# Mutations at the interface between a nanobody and a Thermosporothrix ester cyclase

The binding site on this ester cyclase from Thermosporothrix poses a mixed chemical problem. Its helices and loops present nonpolar side chains beside glutamines, a histidine and exposed backbone, so a binder must cover greasy surface while satisfying the polar groups it buries. All structures and binding outcomes described here come from computational prediction, not measurement.

Target sequence: MSSKAVVSQLVEAWNADDMVRFYDCFAEQCVFHSLEDFGLPPTLAGYRQIISAFVAGFSERRMTLLELVAQDERVAVLVREEGRHTGPWQGIAPTNKRVQFEEAAFYRLAHGKIVEWRLVANPAQLLHQLHS

Starting nanobody: QVQLQESGGGLVQPGGSLRLSCAASGSTFRINSMGWYRQVPGKERELVATIYRIGVTIFADSARGRFTISRGNAKNTVYLQMNNLKPEDTAVYYCWSWGFATGGEITWGQGTQVTVSS

Backbone model:
């Protein structure tokens, strides 16, 4: 499976609310570089924690692939995330607001699995929407 | 498990200042955000300010420009500096904390009373 196809499968699984398929895109020893900014270990276990929190906090989730660049084992994406704030998120009680924010993610693949992940995002983008 | 202890509430005249403190203990390495809600009797809790692990701060419109929030480096203590206090700031102020590892649950403090009255 090509590097681009694995990342496309990840997006499809997210939009189908199929979390089993979503996490299956990652190797068990995948390194998650950006998680320390959230007080989490840079491991799949840490990633499950932040993703589970987001899934609990937001319903009607949608990821739209805006840009994708792939070369060999590396894929970079720009995505738009959408959801409705129906559960607690980072100490903010549900507001029922629809939110939309963009993220860039960088993946490295090996043997059909993601083995390295890095996020570039502006976390204030989502947070300001919940407070507006 | 995280426990929160507020302090610093009291009676102050309009235009005055107070500094609230919230000390966290227990599994504090898991905390991603902390902040303050306030509640006037008979009304729902209102978010006042939040500070995130990465240093981002967010304020309600009613607090913006008058309040600041900060975190102690070596301690899991959050401070709310409240300046130019007004009678409408009178409320019970609740510290809260949240972390990704807590299953989405907010931990609440017991509250501290702030009263702004001449």
């Amino acid at each position: 499976m090509s590097s681009k196809a694995v990342v496309s499968q990840l997006v499809e699984a997210w939009n189908a609310d199929d979390m089993v398929r979503f996490y299956d895109c990652f190797a068990e020893q995948c390194v998650f570089h950006s998680l320390e900014d959230f007080g989490l270990p840079p491991t799949l276990a840490g990633y499950r924690q932040i993703i589970s929190a987001f899934v609990a906090g937001f319903s009607e989730r949608r990821m739209t692939l805006l840009e994708l660049v792939a070369q060999d084992e590396r894929v970079a994406v720009l995505v738009r995330e959408e959801g409705r704030h129906t559960g607690p998120w980072q100490g903010i009680a549900p507001t029922n607001k629809r939110v939309q924010f963009e993220e860039a993610a960088f993946y490295r693949l090996a043997h059909g699995k993601i083995v390295e992940w890095r996020l570039v995002a502006n976390p204030a983008q989502l947070l300001h929407q919940l407070h507006s | 498990q995280v426990q929160l202890q507020e302090s610093g509430g009291g009676l102050v005249q309009p235009g005055g200042s107070l500094r609230l403190s919230c000390a966290a203990s227990g599994s504090t390495f898991r905390i991603n955000s902390m902040g303050w809600y306030r509640q006037v009797p008979g009304k729902e809790r209102e978010l006042v300010a939040t500070i995130y692990r990465i240093g981002v701060t967010i304020f309600a419109d009613s607090a913006r420009g008058r309040f600041t929030i900060s975190r102690g480096n070596a301690k899991n203590t959050v401070y709310l500096q409240m300046n130019n206090l007004k009678p409408e700031d009178t409320a019970v102020y609740y510290c809260w904390s949240w972390g990704f590892a807590t299953g989405g649950e907010i931990t609440w403090g017991q509250g501290t009373q702030v009263t702004v009255s001449s």

Numbering runs sequentially along each chain, not by an antibody scheme. Initially, the binder's F100 in CDR3 sits among target F38, L40, I50, A53, W89 and Q90, while its W96, W98 and I106 cover the target loop around G91. CDR1 hydrogen-bonds to the backbone of target F38 and Q90, and CDR2 lies along the target from P123 to H131. Each round mutates the parent sequence, meaning the best design so far.

Round 1. The binder changes from I to W at position 54 and I to H at position 58, both in CDR2, where the isoleucines touch target P123 and H131, respectively. On this prediction, the pair would make binding stronger, and it is carried forward. W54 spans target P123 and L127, while H58 rests against target H131 and hydrogen-bonds to it. Wider nonpolar coverage and the new bond could each help, but this round cannot separate them.

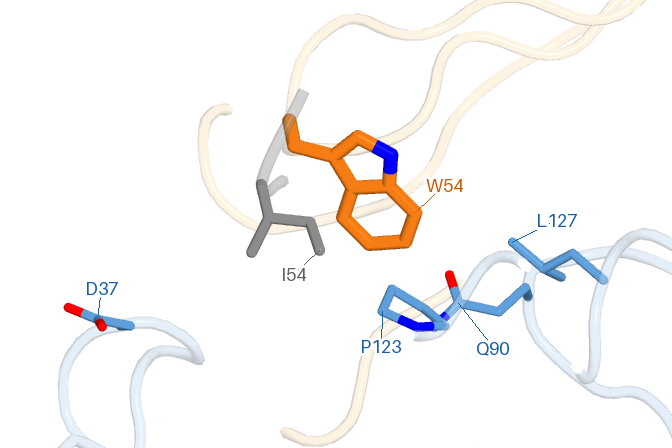
I to W at position 54, with the old side chain in gray, the new one in orange and target D37, Q90, P123 and L127 in blue. Here and below, any dashes link polar atoms that lie close in one sampled model; a bond that most other predictions lack is treated as absent in the text.

Round 2. The mutations are S to T at position 33, H to S at position 58, W to H at position 96 and A to S at position 101. In the parent, S33 hydrogen-bonds to target Q90 and H58 to target H131, W96 covers target Q90 and G91, and A101 grazes target L40 and Q49. Predicted binding goes down, and the set is dropped. Both hydrogen bonds survive, but H96 keeps only target G91, bonding to its backbone as the binder's framework Y37 loses that bond. Poorer coverage of this loop is one possible cause.

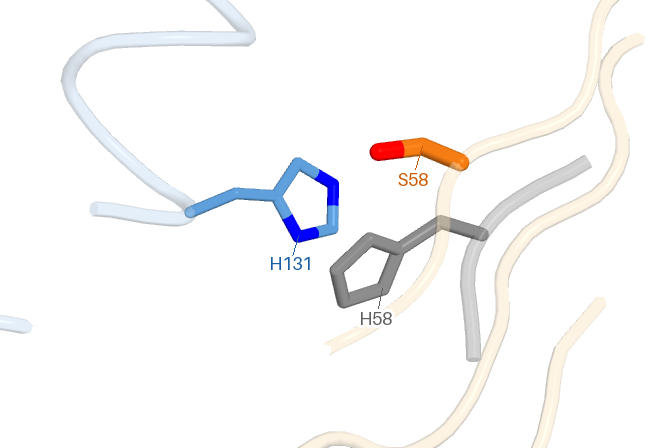
H to S at position 58, beside target H131.

Round 3. This round combines R to K at position 53, which lies against target F38, with G to Y at position 104, which skims target A53 and P88. The variant is predicted to be far less able to bind and is discarded. K53 still meets target F38, and Y104 reaches target A56. These contacts do not explain so large a loss.

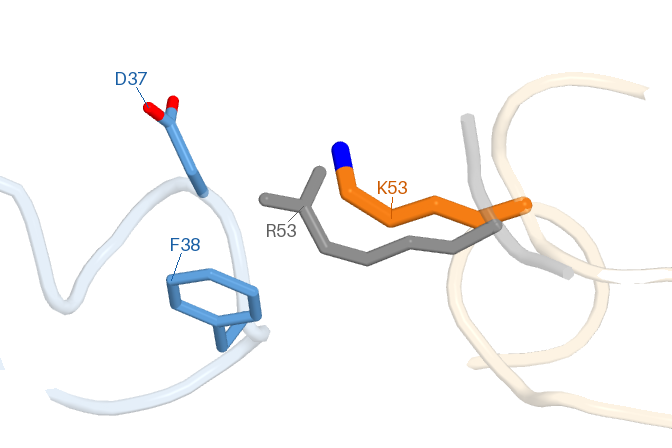
R to K at position 53, with target D37 and F38.

Round 4. The binder takes S to D at position 33, W to Y at position 98, F to L at position 100 and G to I at position 104. Beforehand, S33 bonds to target Q90, W98 covers target W89 through G91, F100 contacts target F38, I50, A53 and W89, and G104 makes only glancing contact. Together the mutations are a major setback for predicted binding and are not kept. No reliable binding arrangement emerges. Shrinking two central aromatics may contribute, although no single change can be blamed.

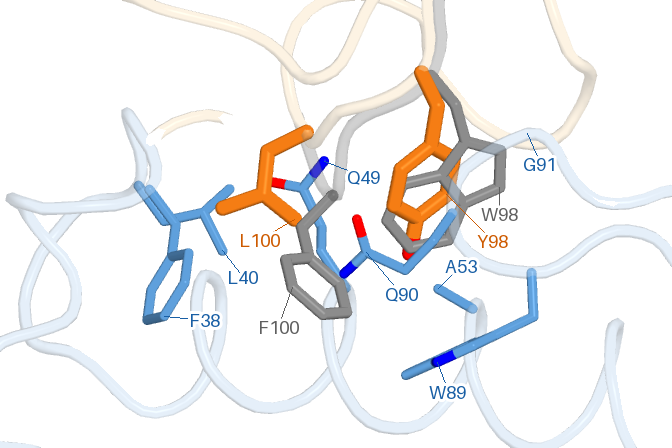
W to Y at position 98 and F to L at position 100, overlaid on the parent's pose with target F38, L40, Q49, A53, W89, Q90 and G91.

Round 5. The mutations are W to Y at position 98, over target W89, Q90 and G91, and A to Q at position 101, at the edge of target L40 and Q49. The computed affinity trails that of the parent sequence, which stays. Y98 retains only target Q90, while Q101 settles against target L40 and Q49 and bonds to the backbone of target G39. The glutamine's gains may fail to offset the smaller ring's losses.

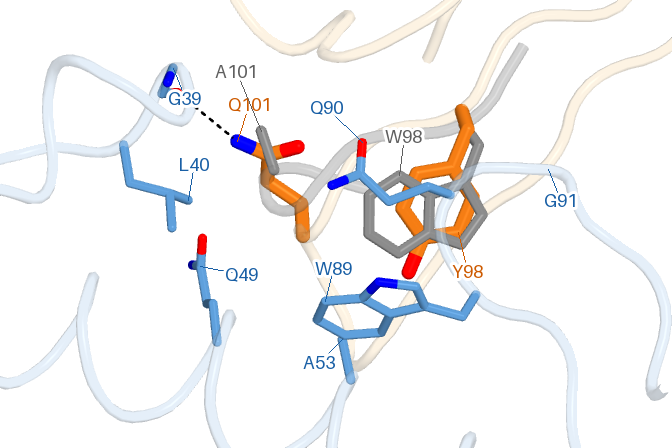
W to Y at position 98 and A to Q at position 101, with target G39, L40, Q49, A53, W89, Q90 and G91.

Round 6. The only mutation is W to L at position 54, where the indole spans target P123 and L127. On this prediction, it would make binding weaker, so W54 remains. Leucine holds no stable target contact. This suggests that nonpolar character alone is insufficient here and that tryptophan's reach contributes to the gain in round 1.

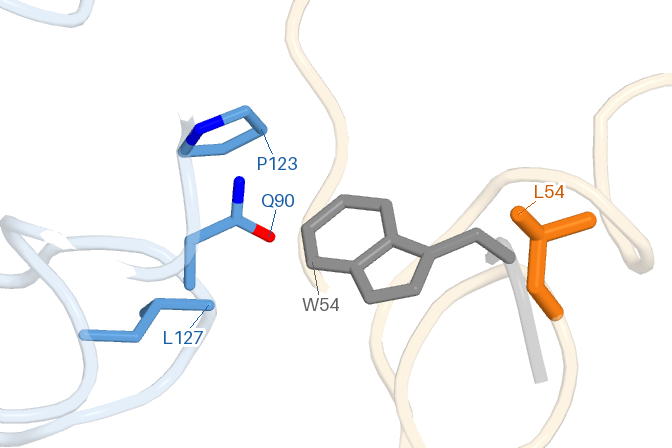
W to L at position 54, with target Q90, P123 and L127.

Round 7. CDR3 changes from G to N at position 104, which lightly brushes target A53 and P88. Modelled binding goes down sharply, and glycine is retained. N104 only grazes target A53, but contacts shift elsewhere: binder Y52 leaves target Q90, and binder Y37 loses its bond to target A93. Glycine may permit a loop shape that side chains disfavor, which would also fit rounds 3 and 4.

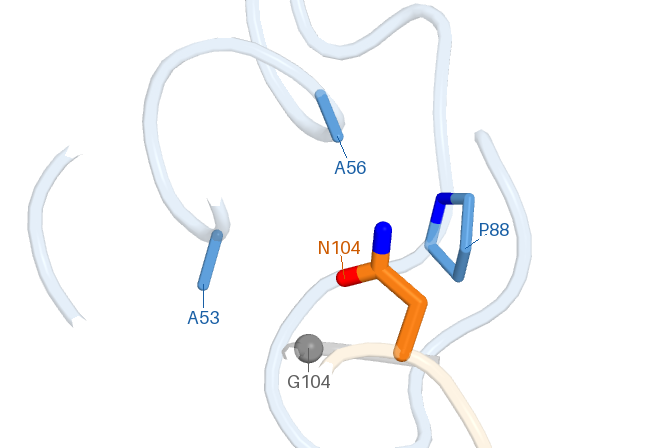
G to N at position 104, with target A53, A56 and P88.

Round 8. The mutation is W to G at position 98, where the ring lies across target W89, Q90 and G91. This variant is expected to leave the binder much less able to bind and is set aside. It cannot be placed confidently on the target. The indole probably anchors this loop contact and may also support the shape of CDR3.

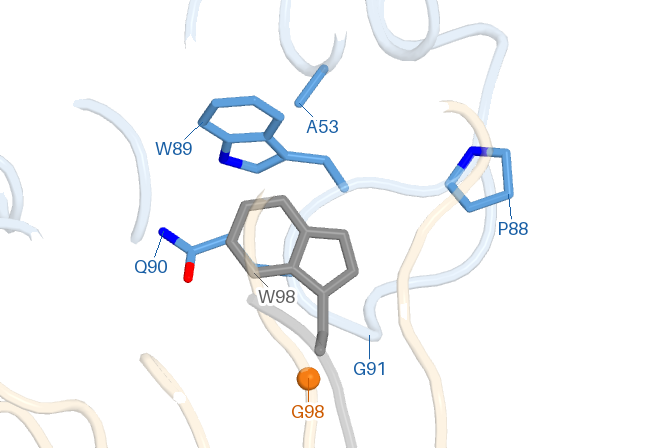
W to G at position 98, with target A53, P88, W89, Q90 and G91.

Round 9. CDR1 changes from S to Y at position 33, where serine hydrogen-bonds to target Q90. Introduced into this binder, tyrosine is a severe setback for predicted binding and is rejected. The complex is too uncertain to assign contacts. A plausible reason is that the space beside the glutamine accepts a small hydroxyl side chain but not a bulky ring.

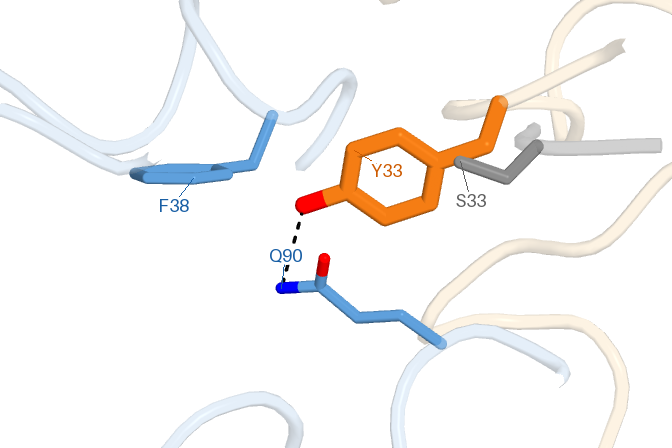
S to Y at position 33, with target F38 and Q90.

Round 10. This round tests W to K at position 98, the binder's contact with target W89 through G91. The predicted affinity falls far below that of the parent sequence, which is unchanged. No dependable pose is found. Lysine is long, but a flexible, charged chain presumably cannot replace a broad, flat face against the loop.

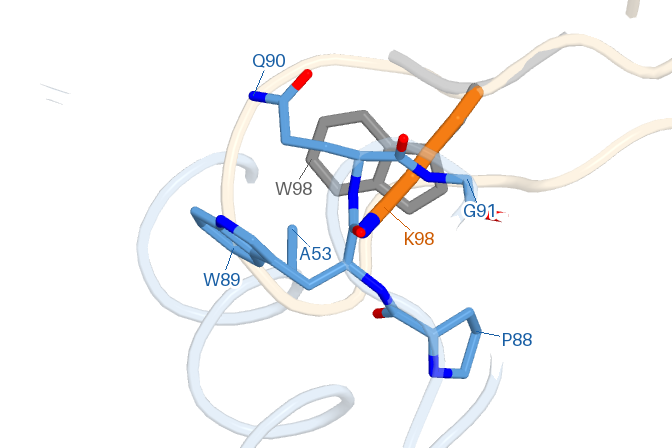
W to K at position 98, overlaid on the parent's pose with target A53, P88, W89, Q90 and G91.

Round 11. The mutations are S to I at position 33, Y to W at position 52, W to F at position 98 and G to S at position 104. The parent's Y52 touches target Q90 and L127 and hydrogen-bonds to target H131; its S33 and W98 also engage target Q90, and its G104 skims target A53 and P88. On this prediction, the set would make binding much weaker, and it is dropped. Its placement is unresolved, so the cause is open, although positions 33, 98 and 104 are each sensitive when mutated alone.

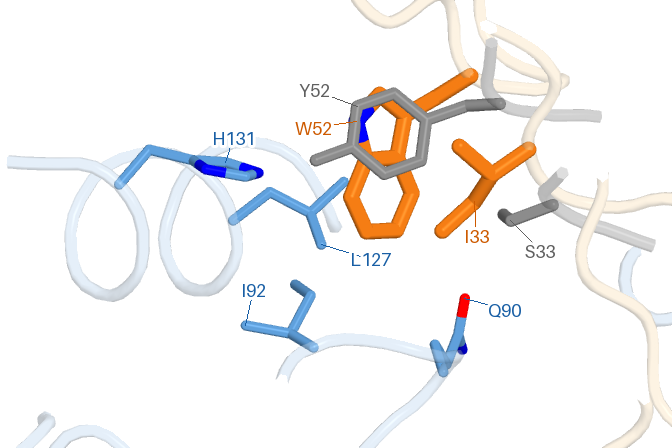
Y to W at position 52 and S to I at position 33, with target Q90, I92, L127 and H131.

Round 12. The single mutation is Y to F at position 52, which rests on target Q90 and L127 and bonds to target H131. Computed binding drops steeply, so tyrosine stays. F52 touches all three residues but has no hydroxyl to form the hydrogen bond. Because the ring contacts persist, the lost bond is the likeliest explanation.

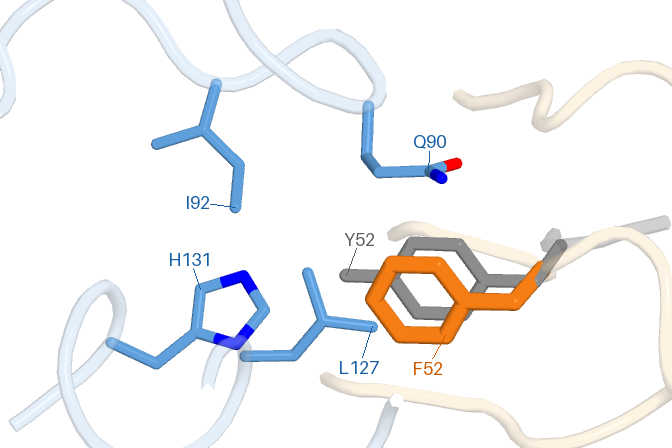
Y to F at position 52, with target Q90, I92, L127 and H131.

Round 13. The binder takes W to L at position 54, against target P123 and L127, and I to P at position 106, against target P88 and G91. The variant is predicted to be less able to bind and is not adopted. L54 merely brushes target P123, P106 scarcely reaches target G91, and binder Y37 loses its bonds to the backbone of target G91 and A93. Thinner packing is a likely cause, but leucine is unfavorable alone, so proline's share is unclear.

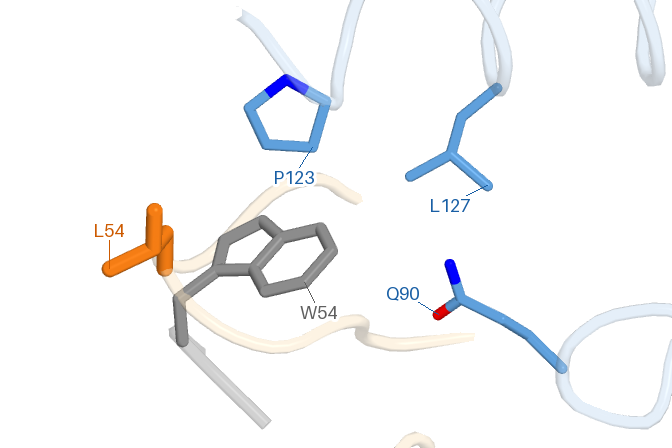
W to L at position 54, shown with target Q90, P123 and L127.

Round 14. The mutations are T to V at position 28, V to D at position 56, H to F at position 58 and T to S at position 102. Of the old residues, only H58 has a consistent partner, touching and hydrogen-bonding to target H131. The combination is an improvement for predicted binding and becomes the parent sequence. F58 contacts target H131 without the bond, S102 grazes target Q49, and V28 and D56 make no lasting contact. Binder N32 gains hydrogen bonds to target F38 and Q90, and binder S33 gains one to the latter's backbone. The bond at position 58 thus seems dispensable, and better seating of CDR1 may help, though no one mutation can be credited.

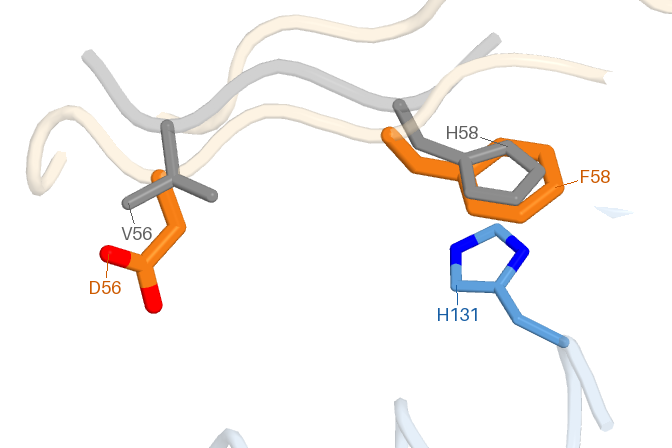
H to F at position 58 and V to D at position 56, with target H131.

Round 15. This round pairs I to L at position 31 with G to S at position 99, neither of which steadily touches the target in the parent. The expected affinity trails that of the parent sequence, and both are dropped. The new residues also lack stable partners, so the contacts offer no explanation.

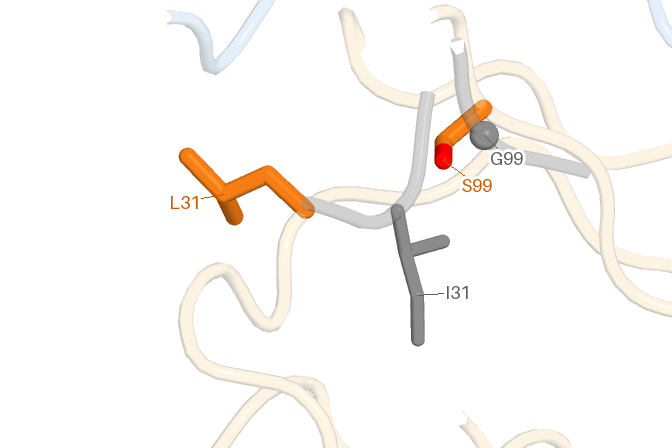
I to L at position 31 and G to S at position 99, with no target residue close enough to draw.

Round 16. CDR3 changes from E to T at position 105, where glutamate has no regular target contact. On this prediction, binding would be about the same, and the parent is kept. Threonine likewise finds no partner, although binder R53 picks up target G39. This side chain and its charge appear to matter little to the interface.

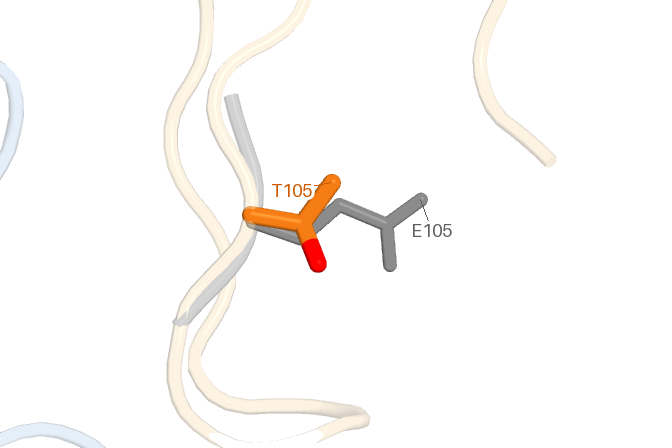
E to T at position 105, with no target residue near enough to show.

Round 17. The mutations are F to W at position 100, nested among target F38, L40, I50, A53 and W89, and S to D at position 102, at the fringe of target Q49. Predicted binding goes down, and the pair is discarded. W100 adds target Q49 and Q90 and bonds to the backbone of target F38, while D102 has no stable contact. However, binder N32, S33 and Y37 lose bonds to target F38, Q90 and G91, respectively. The larger ring may displace its neighbors, though the new charge could also be responsible.

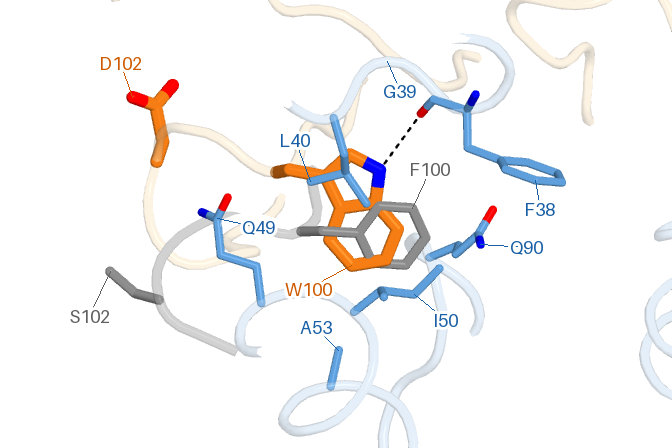
F to W at position 100 and S to D at position 102, with target F38, G39, L40, Q49, I50, A53 and Q90.

Round 18. The mutation is F to Y at position 58, where the ring lies against target H131. The variant is predicted to be better able to bind and is carried forward. Y58 keeps that contact without a hydrogen bond of its own to the target. Elsewhere, binder Y37 regains its bond to target A93, and binder I106 settles onto target P88 and G91. The hydroxyl may therefore act indirectly, by adjusting how the binder sits.

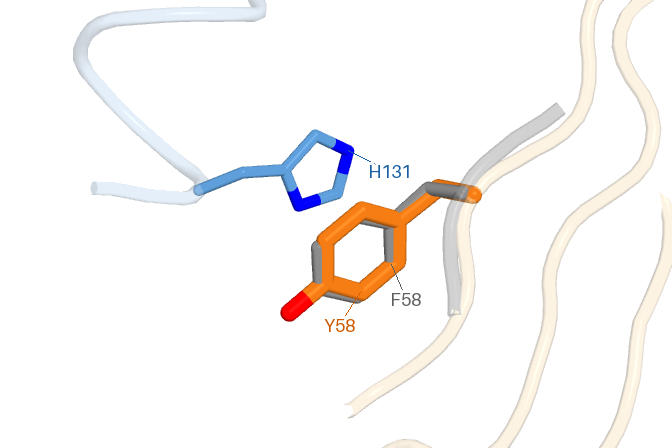
F to Y at position 58, beside target H131.

The round 18 design is the best overall, with a confidently modelled interface and far better predicted binding than the start. It carries T to V at position 28, I to W at position 54, V to D at position 56, I to Y at position 58 and T to S at position 102.

Final sequence: QVQLQESGGGLVQPGGSLRLSCAASGSVFRINSMGWYRQVPGKERELVATIYRWGDTYFADSARGRFTISRGNAKNTVYLQMNNLKPEDTAVYYCWSWGFASGGEITWGQGTQVTVSS

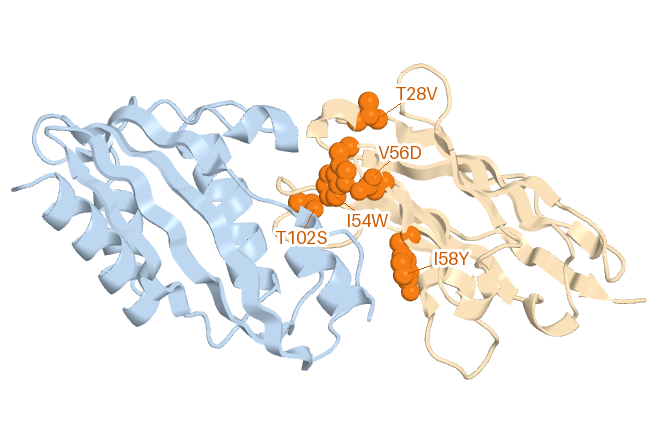
The whole final complex, with the target in pale blue, the binder in pale orange and side chains that differ from the start as orange spheres.

Against this target, the predictions favor aromatic side chains matched to their positions. Single mutations support tryptophan at binder position 98 over target W89 through G91, tryptophan at 54 across target P123 and L127, tyrosine at 52 to hydrogen-bond with target H131, and tyrosine at 58 to lie against that histidine. Binder F100 in the nonpolar patch around target F38 and I50, and binder W96 and I106 beside target G91, also appear worth keeping, although their replacements are tested only in combination.

Around these residues, the predictions favor a small serine at binder position 33 facing target Q90, glycine at 104, and hydrogen bonds from binder N32 and Y37 to the target backbone. They disfavor added bulk at 33 or 104, smaller side chains at 54 or 98, and loss of the hydroxyl at 52.